The target, a T9SS type A sorting domain-containing protein from the FCB group (possibly a single domain of it): MYELSQNYPNPFNPTTTLSYAIPRSGDVTLIIYNILGEEIISLVNEFKSAGRYEITWDASAQSSGIYFYRLKSGDFEETKKMVLLK

The starting design, a 93-residue minibinder: DEEEREREEDDPLTTEALSRYSSRTLRRKLAKVRRRLRRLEEKEARGESSRSLRLWIEMTRWVIAAIERVLRDHARQGREPDDEDEDEDEEQQ

Here is the predicted structure of the unmutated complex.
Amino acid sequence: MYELSQNYPNPFNPTTTLSYAIPRSGDVTLIIYNILGEEIISLVNEFKSAGRYEITWDASAQSSGIYFYRLKSGDFEETKKMVLLK
Amino acid sequence: DEEEREREEDDPLTTEALSRYSSRTLRRKLAKVRRRLRRLEEKEARGESSRSLRLWIEMTRWVIAAIERVLRDHARQGREPDDEDEDEDEEQQ
């Protein structure tokens, strides 16, 4: 089952963990966007085996505010919101 | 009519972050965000349907409204529309 979990902690400062699962091997992208929808960073952009994954984002260089993260793999796509409180 | 995004719980961090930009920068960003909304709405019109697409459309509309509000506040505060673009992020103590 594809899954994109809510980041933890949320709100965060300045580090948070993003968790996801893919049931099939394939290309995976996980991209962070700011409130304007502008890409900040691509945390994952590679082929991955089926499994569950975690990745940490350090937003020290970013301002407090709302950010989005989007997972894409195969036909699966999901976006969630997170809050940076510095 | 959609009560101007009251579901967002009046997110003051977003308004504060946007207020740090100059009017010129905000207008430039507004143009980009409006183009993004058109592209997203075209995808929806072509029959794409997903929770992610709906989320992006809603959030993009909310951002447009937020930028427009901040631009009105800048004008009301006497922020000069043709001031230098470098004078951004003027923070009050």
């Amino acid at each position: 089952m594809y899954e994109l979990s809510q980041n933890y902690p949320n709100p965060f400062n300045p580090t948070t963990t993003l968790s996801y699962a893919i049931p099939r091997s394939g290309d995976v992208t996980l991209i962070i966007y700011n409130i304007l929808g502008e890409e900040i960073i691509s945390l994952v952009n590679e082929f991955k085996s089926a499994g569950r994954y975690e990745i940490t984002w350090d937003a020290s260089a970013q301002s407090s505010g709302i950010y989005f993260y989007r997972l894409k793999s195969g036909d699966f796509e999901e976006t969630k919101k997170m809050v940076l409180l510095k | 009519d959609e009560e101007e995004r009251e579901r967002e719980e009046d997110d003051p961090l977003t308004t504060e972050a946007l207020s740090r930009y100059s009017s010129r920068t905000l207008r430039r960003k507004l143009a980009k965000v409006r183009r993004r909304l058109r592209r997203l709405e075209e995808k929806e019109a072509r029959g794409e349907s997903s929770r992610s697409l709906r989320l992006w459309i809603e959030m993009t509309r909310w951002v447009i409204a937020a930028i427009e509000r901040v631009l009105r506040d800048h004008a009301r505060q006497g922020r000069e529309p043709d001031d230098e673009d470098e004078d951004e992020d003027e923070e009050q103590q």

The site combined a face of the target's strands, including Phe68 and Thr79, with a loop running from Ile35 to Glu38. Binder helix 1 touched target Ile35 and Leu85, helix 2 lay along the loop, and helix 3 crossed the strands and reached back to Ile35. All structures and binding effects here were computed rather than measured, and may be mistaken. Each variant was made from the best design so far and compared with it, and every edit was to the binder.

## Variant 1: p.Ser52Glu

The edit p.Ser52Glu was predicted to reduce affinity for the target. Ser52, in helix 3, had hydrogen-bonded to target Glu77 and Thr79 and rested against Glu78. The variant could not be placed reliably, so its contacts were unknown. Glutamate may have been too long for a spot where serine sat close to the strand.

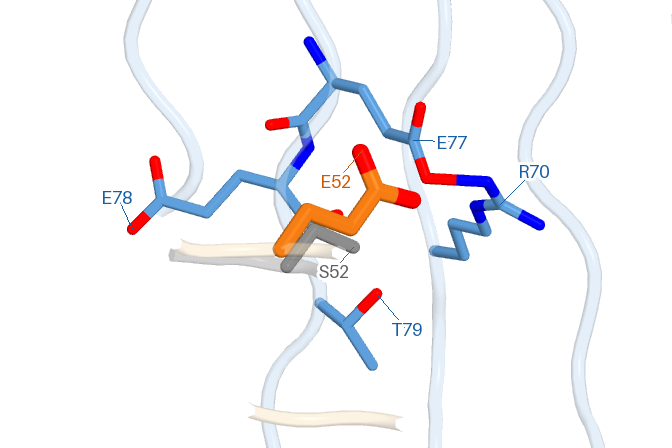
The p.Ser52Glu variant laid onto the earlier design's pose near target Arg70, Glu77, Glu78 and Thr79, with the old side chain gray, the new one orange and target residues blue. Here and below, any dashes link polar atoms that lie close in one sampled model; the text counts only contacts that most of the models share.

## Variant 2: p.Leu18Ala

For the p.Leu18Ala variant, predicted affinity declined. Leu18, in helix 1, had only grazed target Leu36, yet with alanine the model found no dependable binding position. So light a contact hardly explained the loss, and the leucine may also have supported the binder's own helix packing.

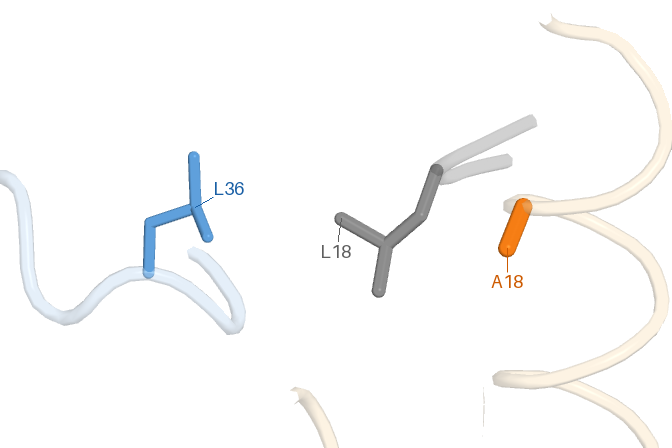
The p.Leu18Ala edit beside target Leu36.

## Variant 3: p.Ala17Gln/p.Leu55Phe

Next came p.Ala17Gln/p.Leu55Phe, and modelled affinity improved. In helix 1, Ala17 had just brushed target Ser64, whereas Gln17 lay against Ile35 and Gly65 and hydrogen-bonded to the Ile66 backbone. In helix 3, Leu55 had scarcely reached target Thr79, whereas the broader ring of Phe55 covered both Phe68 and Thr79. Binder Arg20 also gained contact with target Ser63, and binder Tyr21 and Val63 with Leu36.

Both larger side chains plausibly filled unused space, but neither could be credited alone. Both were carried forward.

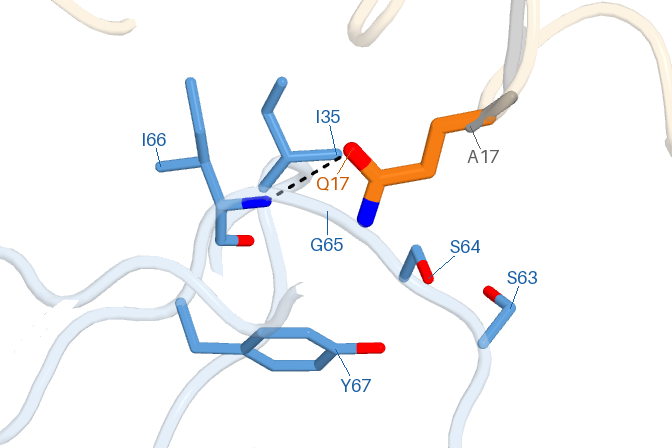
The p.Ala17Gln edit among target Ile35, Ser63, Ser64, Gly65, Ile66 and Tyr67.

## Variant 4: p.Ser52Asp

The edit p.Ser52Asp left the design a far stronger binder in the prediction. Ser52 had been hydrogen-bonding to target Glu77. Asp52 formed a salt bridge with Arg70, hydrogen-bonded to both the backbone and side chain of Thr79, and lay against Glu77 and Glu78. Elsewhere, binder Trp62 gained contact with target Ile66, while binder Arg20 left Ser63.

The new polar bonds apparently outweighed repulsion from nearby Glu77. Glutamate carries the same charge on a longer arm, so the contrast with variant 1 suggested that reach mattered, although the two were tried in different backgrounds. Asp52 was kept.

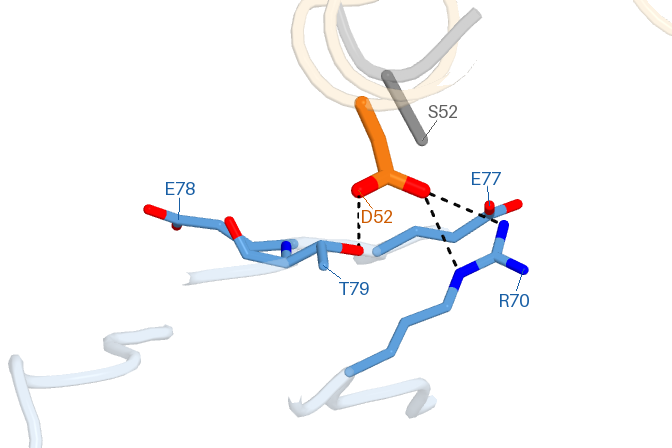
The p.Ser52Asp edit with target Arg70, Glu77, Glu78 and Thr79.

## Variant 5: p.Glu3Ala

The edit p.Glu3Ala was expected to preserve affinity. Neither glutamate nor alanine at this early helix 1 position held a lasting contact with the target, so removing the charge probably cost the interface nothing. The edit was not kept.

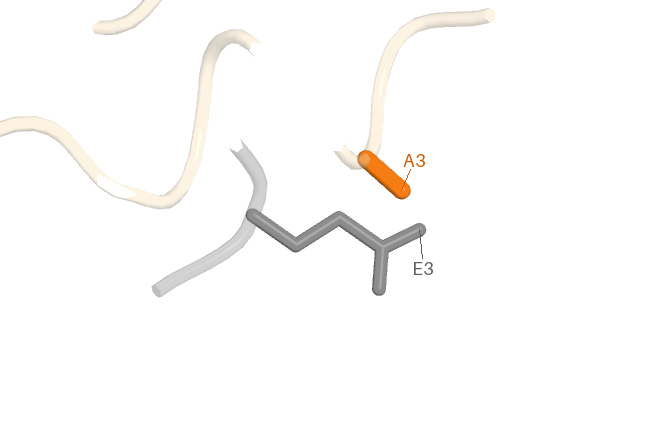
The p.Glu3Ala edit, with no target residue close enough to draw.

## Variant 6: p.Arg36Tyr

With p.Arg36Tyr, computed affinity fell sharply. Binder Arg36, in helix 2, had hydrogen-bonded to the backbone of target Leu36 and lain over Gly37. Tyrosine lost both interactions and only skimmed Arg70, which binder Trp56 now also contacted. Arginine's flexible chain and hydrogen-bond donors suit the exposed backbone carbonyls of a loop, and a rigid ring presumably could not follow the same path.

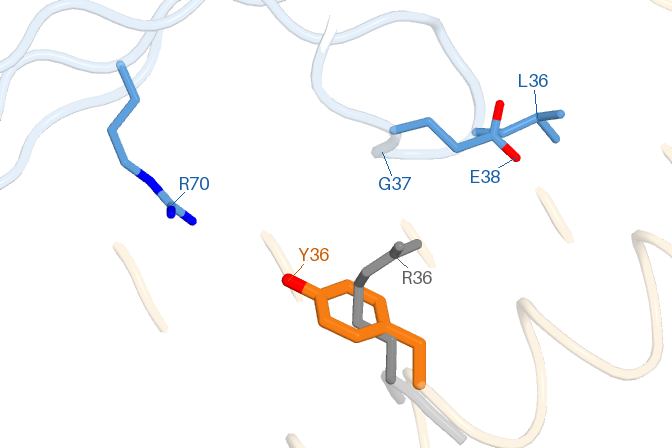
The p.Arg36Tyr edit near target Leu36, Gly37, Glu38 and Arg70.

## Variant 7: p.Thr14Ala

The next edit was p.Thr14Ala, and predicted affinity improved. Thr14, in helix 1, had pressed on target Ile35, while alanine only lightly touched Ile35 and Ile66. However, binder Leu18 now settled against Ile35, and binder Glu6 met target Lys81 in a salt bridge.

Removing a branched, polar side chain from beside hydrophobic residues may have let the helix seat better, and alanine also favors helical structure. This variant became the best design so far.

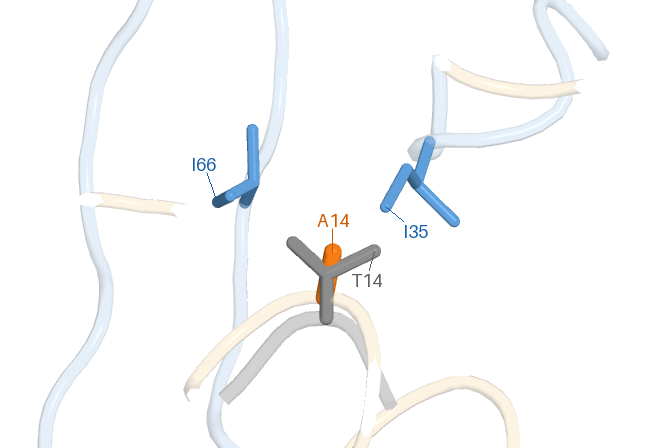
The p.Thr14Ala edit beside target Ile35 and Ile66.

## Variant 8: p.Leu18Trp

The edit p.Leu18Trp made the design a much weaker binder in the model. Leu18 had been resting on target Ile35, and with tryptophan no trustworthy arrangement of the complex emerged. The large indole ring may have crowded the loop or the binder's own helices. Together with the earlier alanine result, this suggested a space fitted to a medium-sized hydrophobic residue.

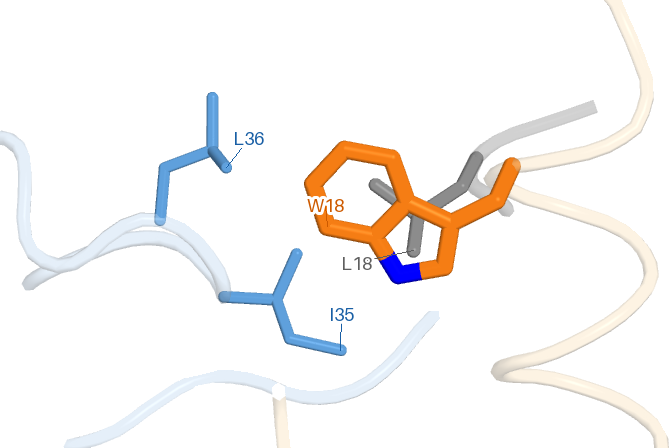
The p.Leu18Trp edit beside target Ile35 and Leu36.

## Variant 9: p.Glu42Ala

The edit p.Glu42Ala was predicted to leave affinity about the same. This helix 2 position had no persistent target contact with either side chain. Binder Glu6 stopped packing against target Lys81, a distant change with no evident cost. Glu42 was retained.

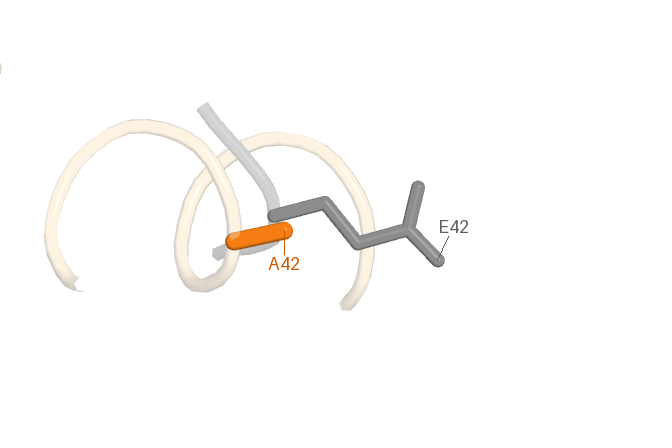
The p.Glu42Ala edit, with no target residue within drawing range.

## Variant 10: p.Glu6Gln

For the p.Glu6Gln variant, modelled affinity held steady. Glu6, in helix 1, had lain against target Lys81 and formed a salt bridge with it, whereas the similarly sized but neutral glutamine made only glancing contact. Exposed salt bridges often contribute little because water competes for both charges, which may have applied here. Glu6 stayed.

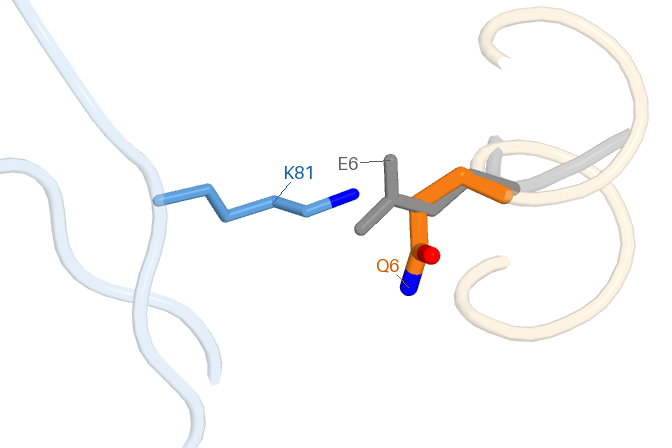
The p.Glu6Gln edit near target Lys81.

## Variant 11: p.Val63Ala

Then came p.Val63Ala, and computed affinity was maintained. Binder Val63, in helix 3, had sat against target Ile35, which alanine scarcely reached. Binder Gln17, Leu18 and Trp62 also surrounded Ile35 in the best design so far, perhaps making valine's share dispensable. The edit was not adopted.

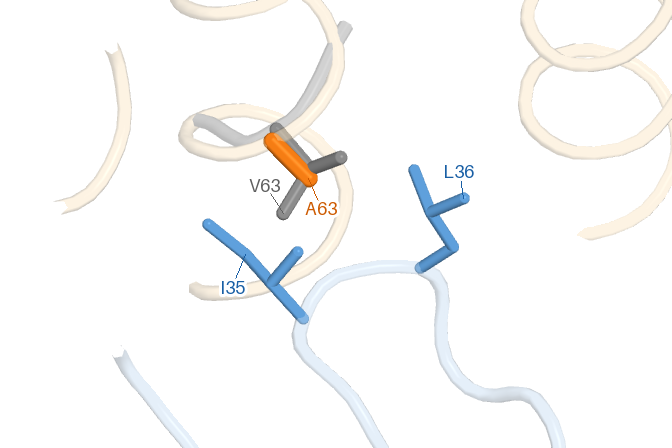
The p.Val63Ala edit beside target Ile35 and Leu36.

## Variant 12: p.Val33Ile

The edit p.Val33Ile left the design an equally good binder, by prediction. In helix 2, isoleucine's extra carbon turned a marginal touch on target Leu36 into proper packing. That added hydrophobic contact was apparently too small to matter, and Val33 remained.

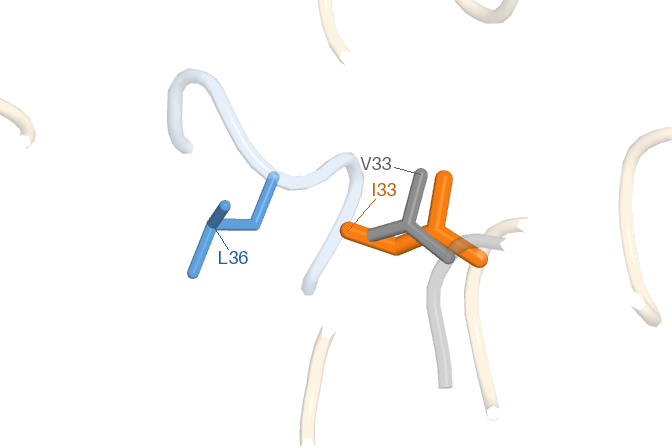
The p.Val33Ile edit beside target Leu36.

## Variant 13: p.Glu6Asp

The edit p.Glu6Asp was expected to preserve affinity. The shorter aspartate kept the salt bridge to target Lys81 but gave up glutamate's packing against it. With the glutamine result, this implied that neither length nor charge was critical at binder position 6. The edit was set aside.

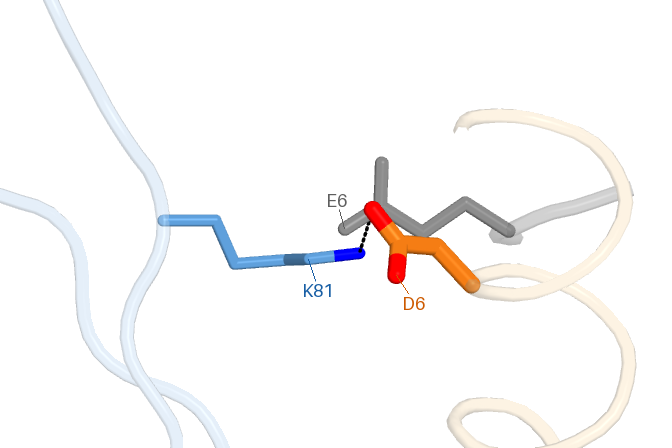
The p.Glu6Asp edit near target Lys81.

## Variant 14: p.Arg24Ala/p.Glu90Gly

For p.Arg24Ala/p.Glu90Gly, predicted affinity held level. Position 24 in helix 2 and position 90 in the binder's tail made no sustained target contact before or after. Removing these opposite charges together seemed to leave the interface undisturbed, and neither edit was kept.

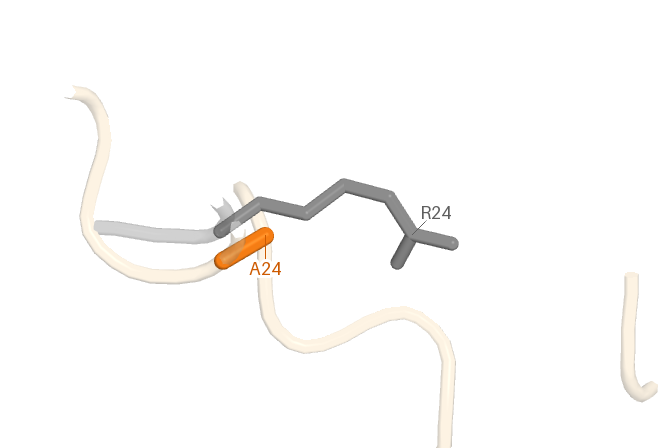
The p.Arg24Ala edit, with no target residue near enough to show.

## Variant 15: p.Asp73Glu

Next was p.Asp73Glu, and modelled affinity was maintained. The edit lengthened an acidic side chain in helix 3, but neither form engaged the target consistently. Binder Glu6 again lost its packing on target Lys81 without penalty, further evidence that this contact was minor. Asp73 was retained.

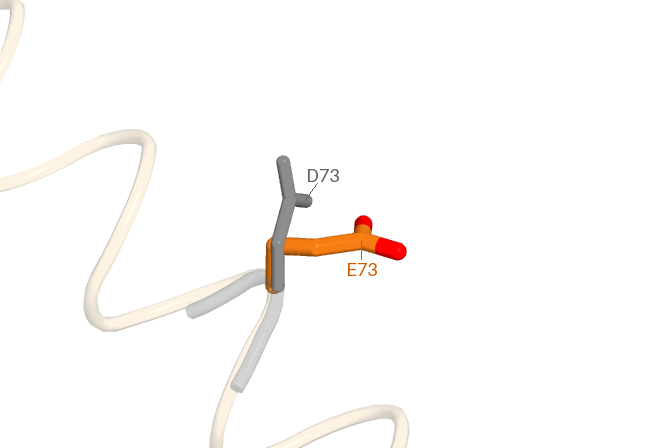
The p.Asp73Glu edit, with no target residue close enough to appear.

## Variant 16: p.Asp1Ser/p.Val63Ala

The pair p.Asp1Ser/p.Val63Ala left the design about as good a binder in the model. Position 1, at the binder's amino terminus, had no stable target contact as either residue, and Ala63 again reduced valine's packing on target Ile35 to a faint touch. Since p.Val63Ala alone had been neutral, p.Asp1Ser probably did little too. Neither was carried forward.

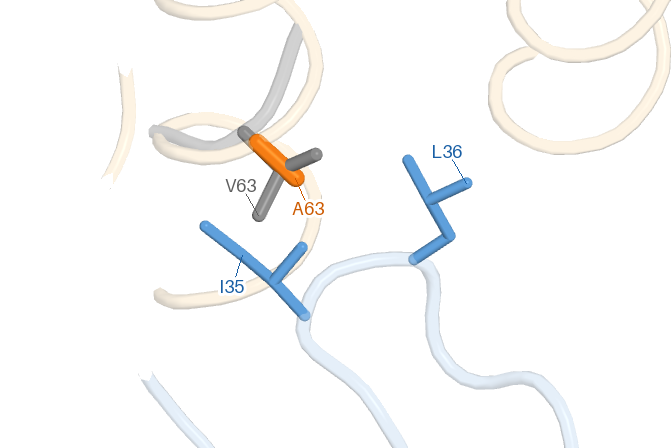
The p.Val63Ala edit of this pair, beside target Ile35 and Leu36.

## Variant 17: p.Asp1Ser/p.Val33Asn

The pair p.Asp1Ser/p.Val33Asn was predicted to preserve affinity. Position 1 again stayed clear of the interface. Where binder Val33 had grazed target Leu36, asparagine hydrogen-bonded to that residue's backbone, and binder Lys29 gained packing against target Glu38. The new bond may simply have replaced one with water. Position 33 thus seemed to tolerate both polar and hydrophobic residues, and the pair was not kept.

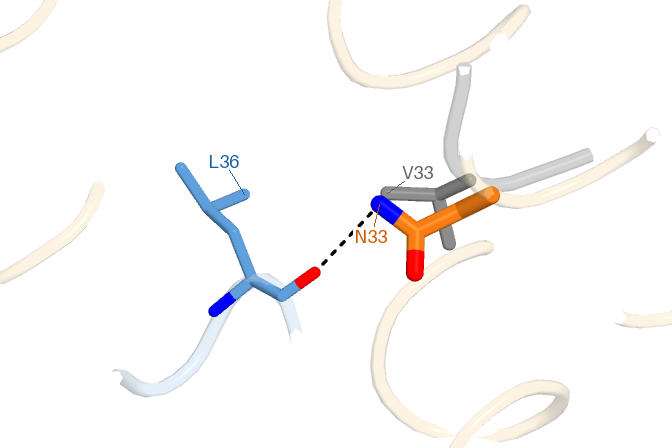
The p.Val33Asn edit beside target Leu36.

## Variant 18: p.Gln17Phe

For the p.Gln17Phe variant, computed affinity declined. Phenylalanine still contacted target Ile35 and added Leu36, but it lost glutamine's packing on Gly65 and its hydrogen bond to the Ile66 backbone. Binder Tyr21 also came off target Leu36, and binder Glu6 no longer packed against Lys81. The ring could not supply the amide's bond and may have displaced Tyr21, so Gln17 stayed.

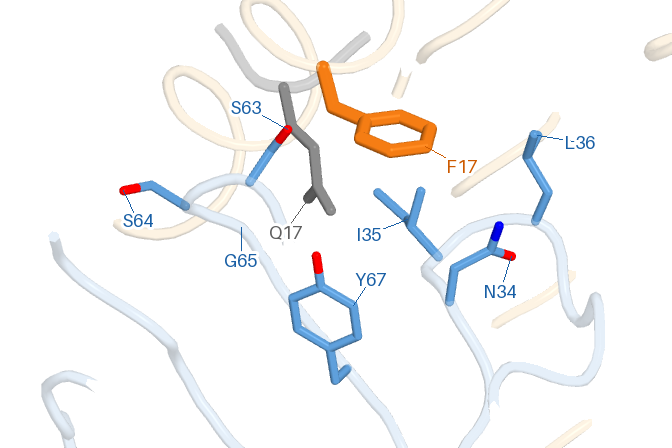
The p.Gln17Phe edit among target Asn34, Ile35, Leu36, Ser63, Ser64, Gly65 and Tyr67.

## The final design

The best design overall was variant 7, carrying p.Thr14Ala/p.Ala17Gln/p.Ser52Asp/p.Leu55Phe. It was predicted to bind far better than the starting design, with a confidently modelled interface.

Its sequence: DEEEREREEDDPLATEQLSRYSSRTLRRKLAKVRRRLRRLEEKEARGESSRDLRFWIEMTRWVIAAIERVLRDHARQGREPDDEDEDEDEEQQ

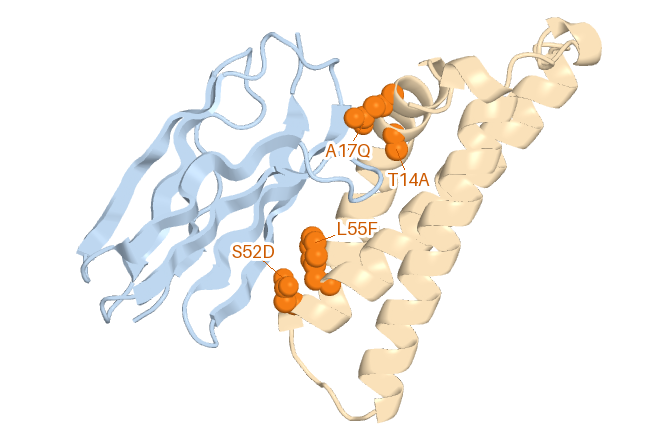
The whole final complex, with the target pale blue, the binder pale orange and side chains that differ from the start as orange spheres.

## What this target wanted from a binder

The predictions favored hydrophobic cover over two patches. On the strands, binder Phe55, Trp56 and Met59 gathered around target Phe68, with Trp56 also reaching Tyr33 and hydrogen-bonding to Thr79. Around target Ile35, Leu36 and Ile66 lay binder Leu13, Leu18, Tyr21, Trp62, Val63 and Ile67. Salt bridges from binder Asp10 to target Lys81 and from binder Lys29 to Glu38 flanked the interface. Most of these residues were never edited, and Phe55 arrived in a pair, so their individual worth remained uncertain.

The clearest predicted preferences were a short acid at binder position 52, facing target Arg70 and Thr79, a small residue at 14, and a medium-sized hydrophobic one at 18. Glutamine was favored at 17, where it could bond to the target's backbone. Arginine was strongly preferred to tyrosine at 36, although it was not among the final model's steady contacts.

The predictions argued against aromatic rings at 17, 18 and 36, against trimming Leu18 to alanine, and against the longer acid at 52. The edits tried at 6, 33 and 63, and at positions away from the target, changed little, so an added contact was not in itself a sign of better predicted binding.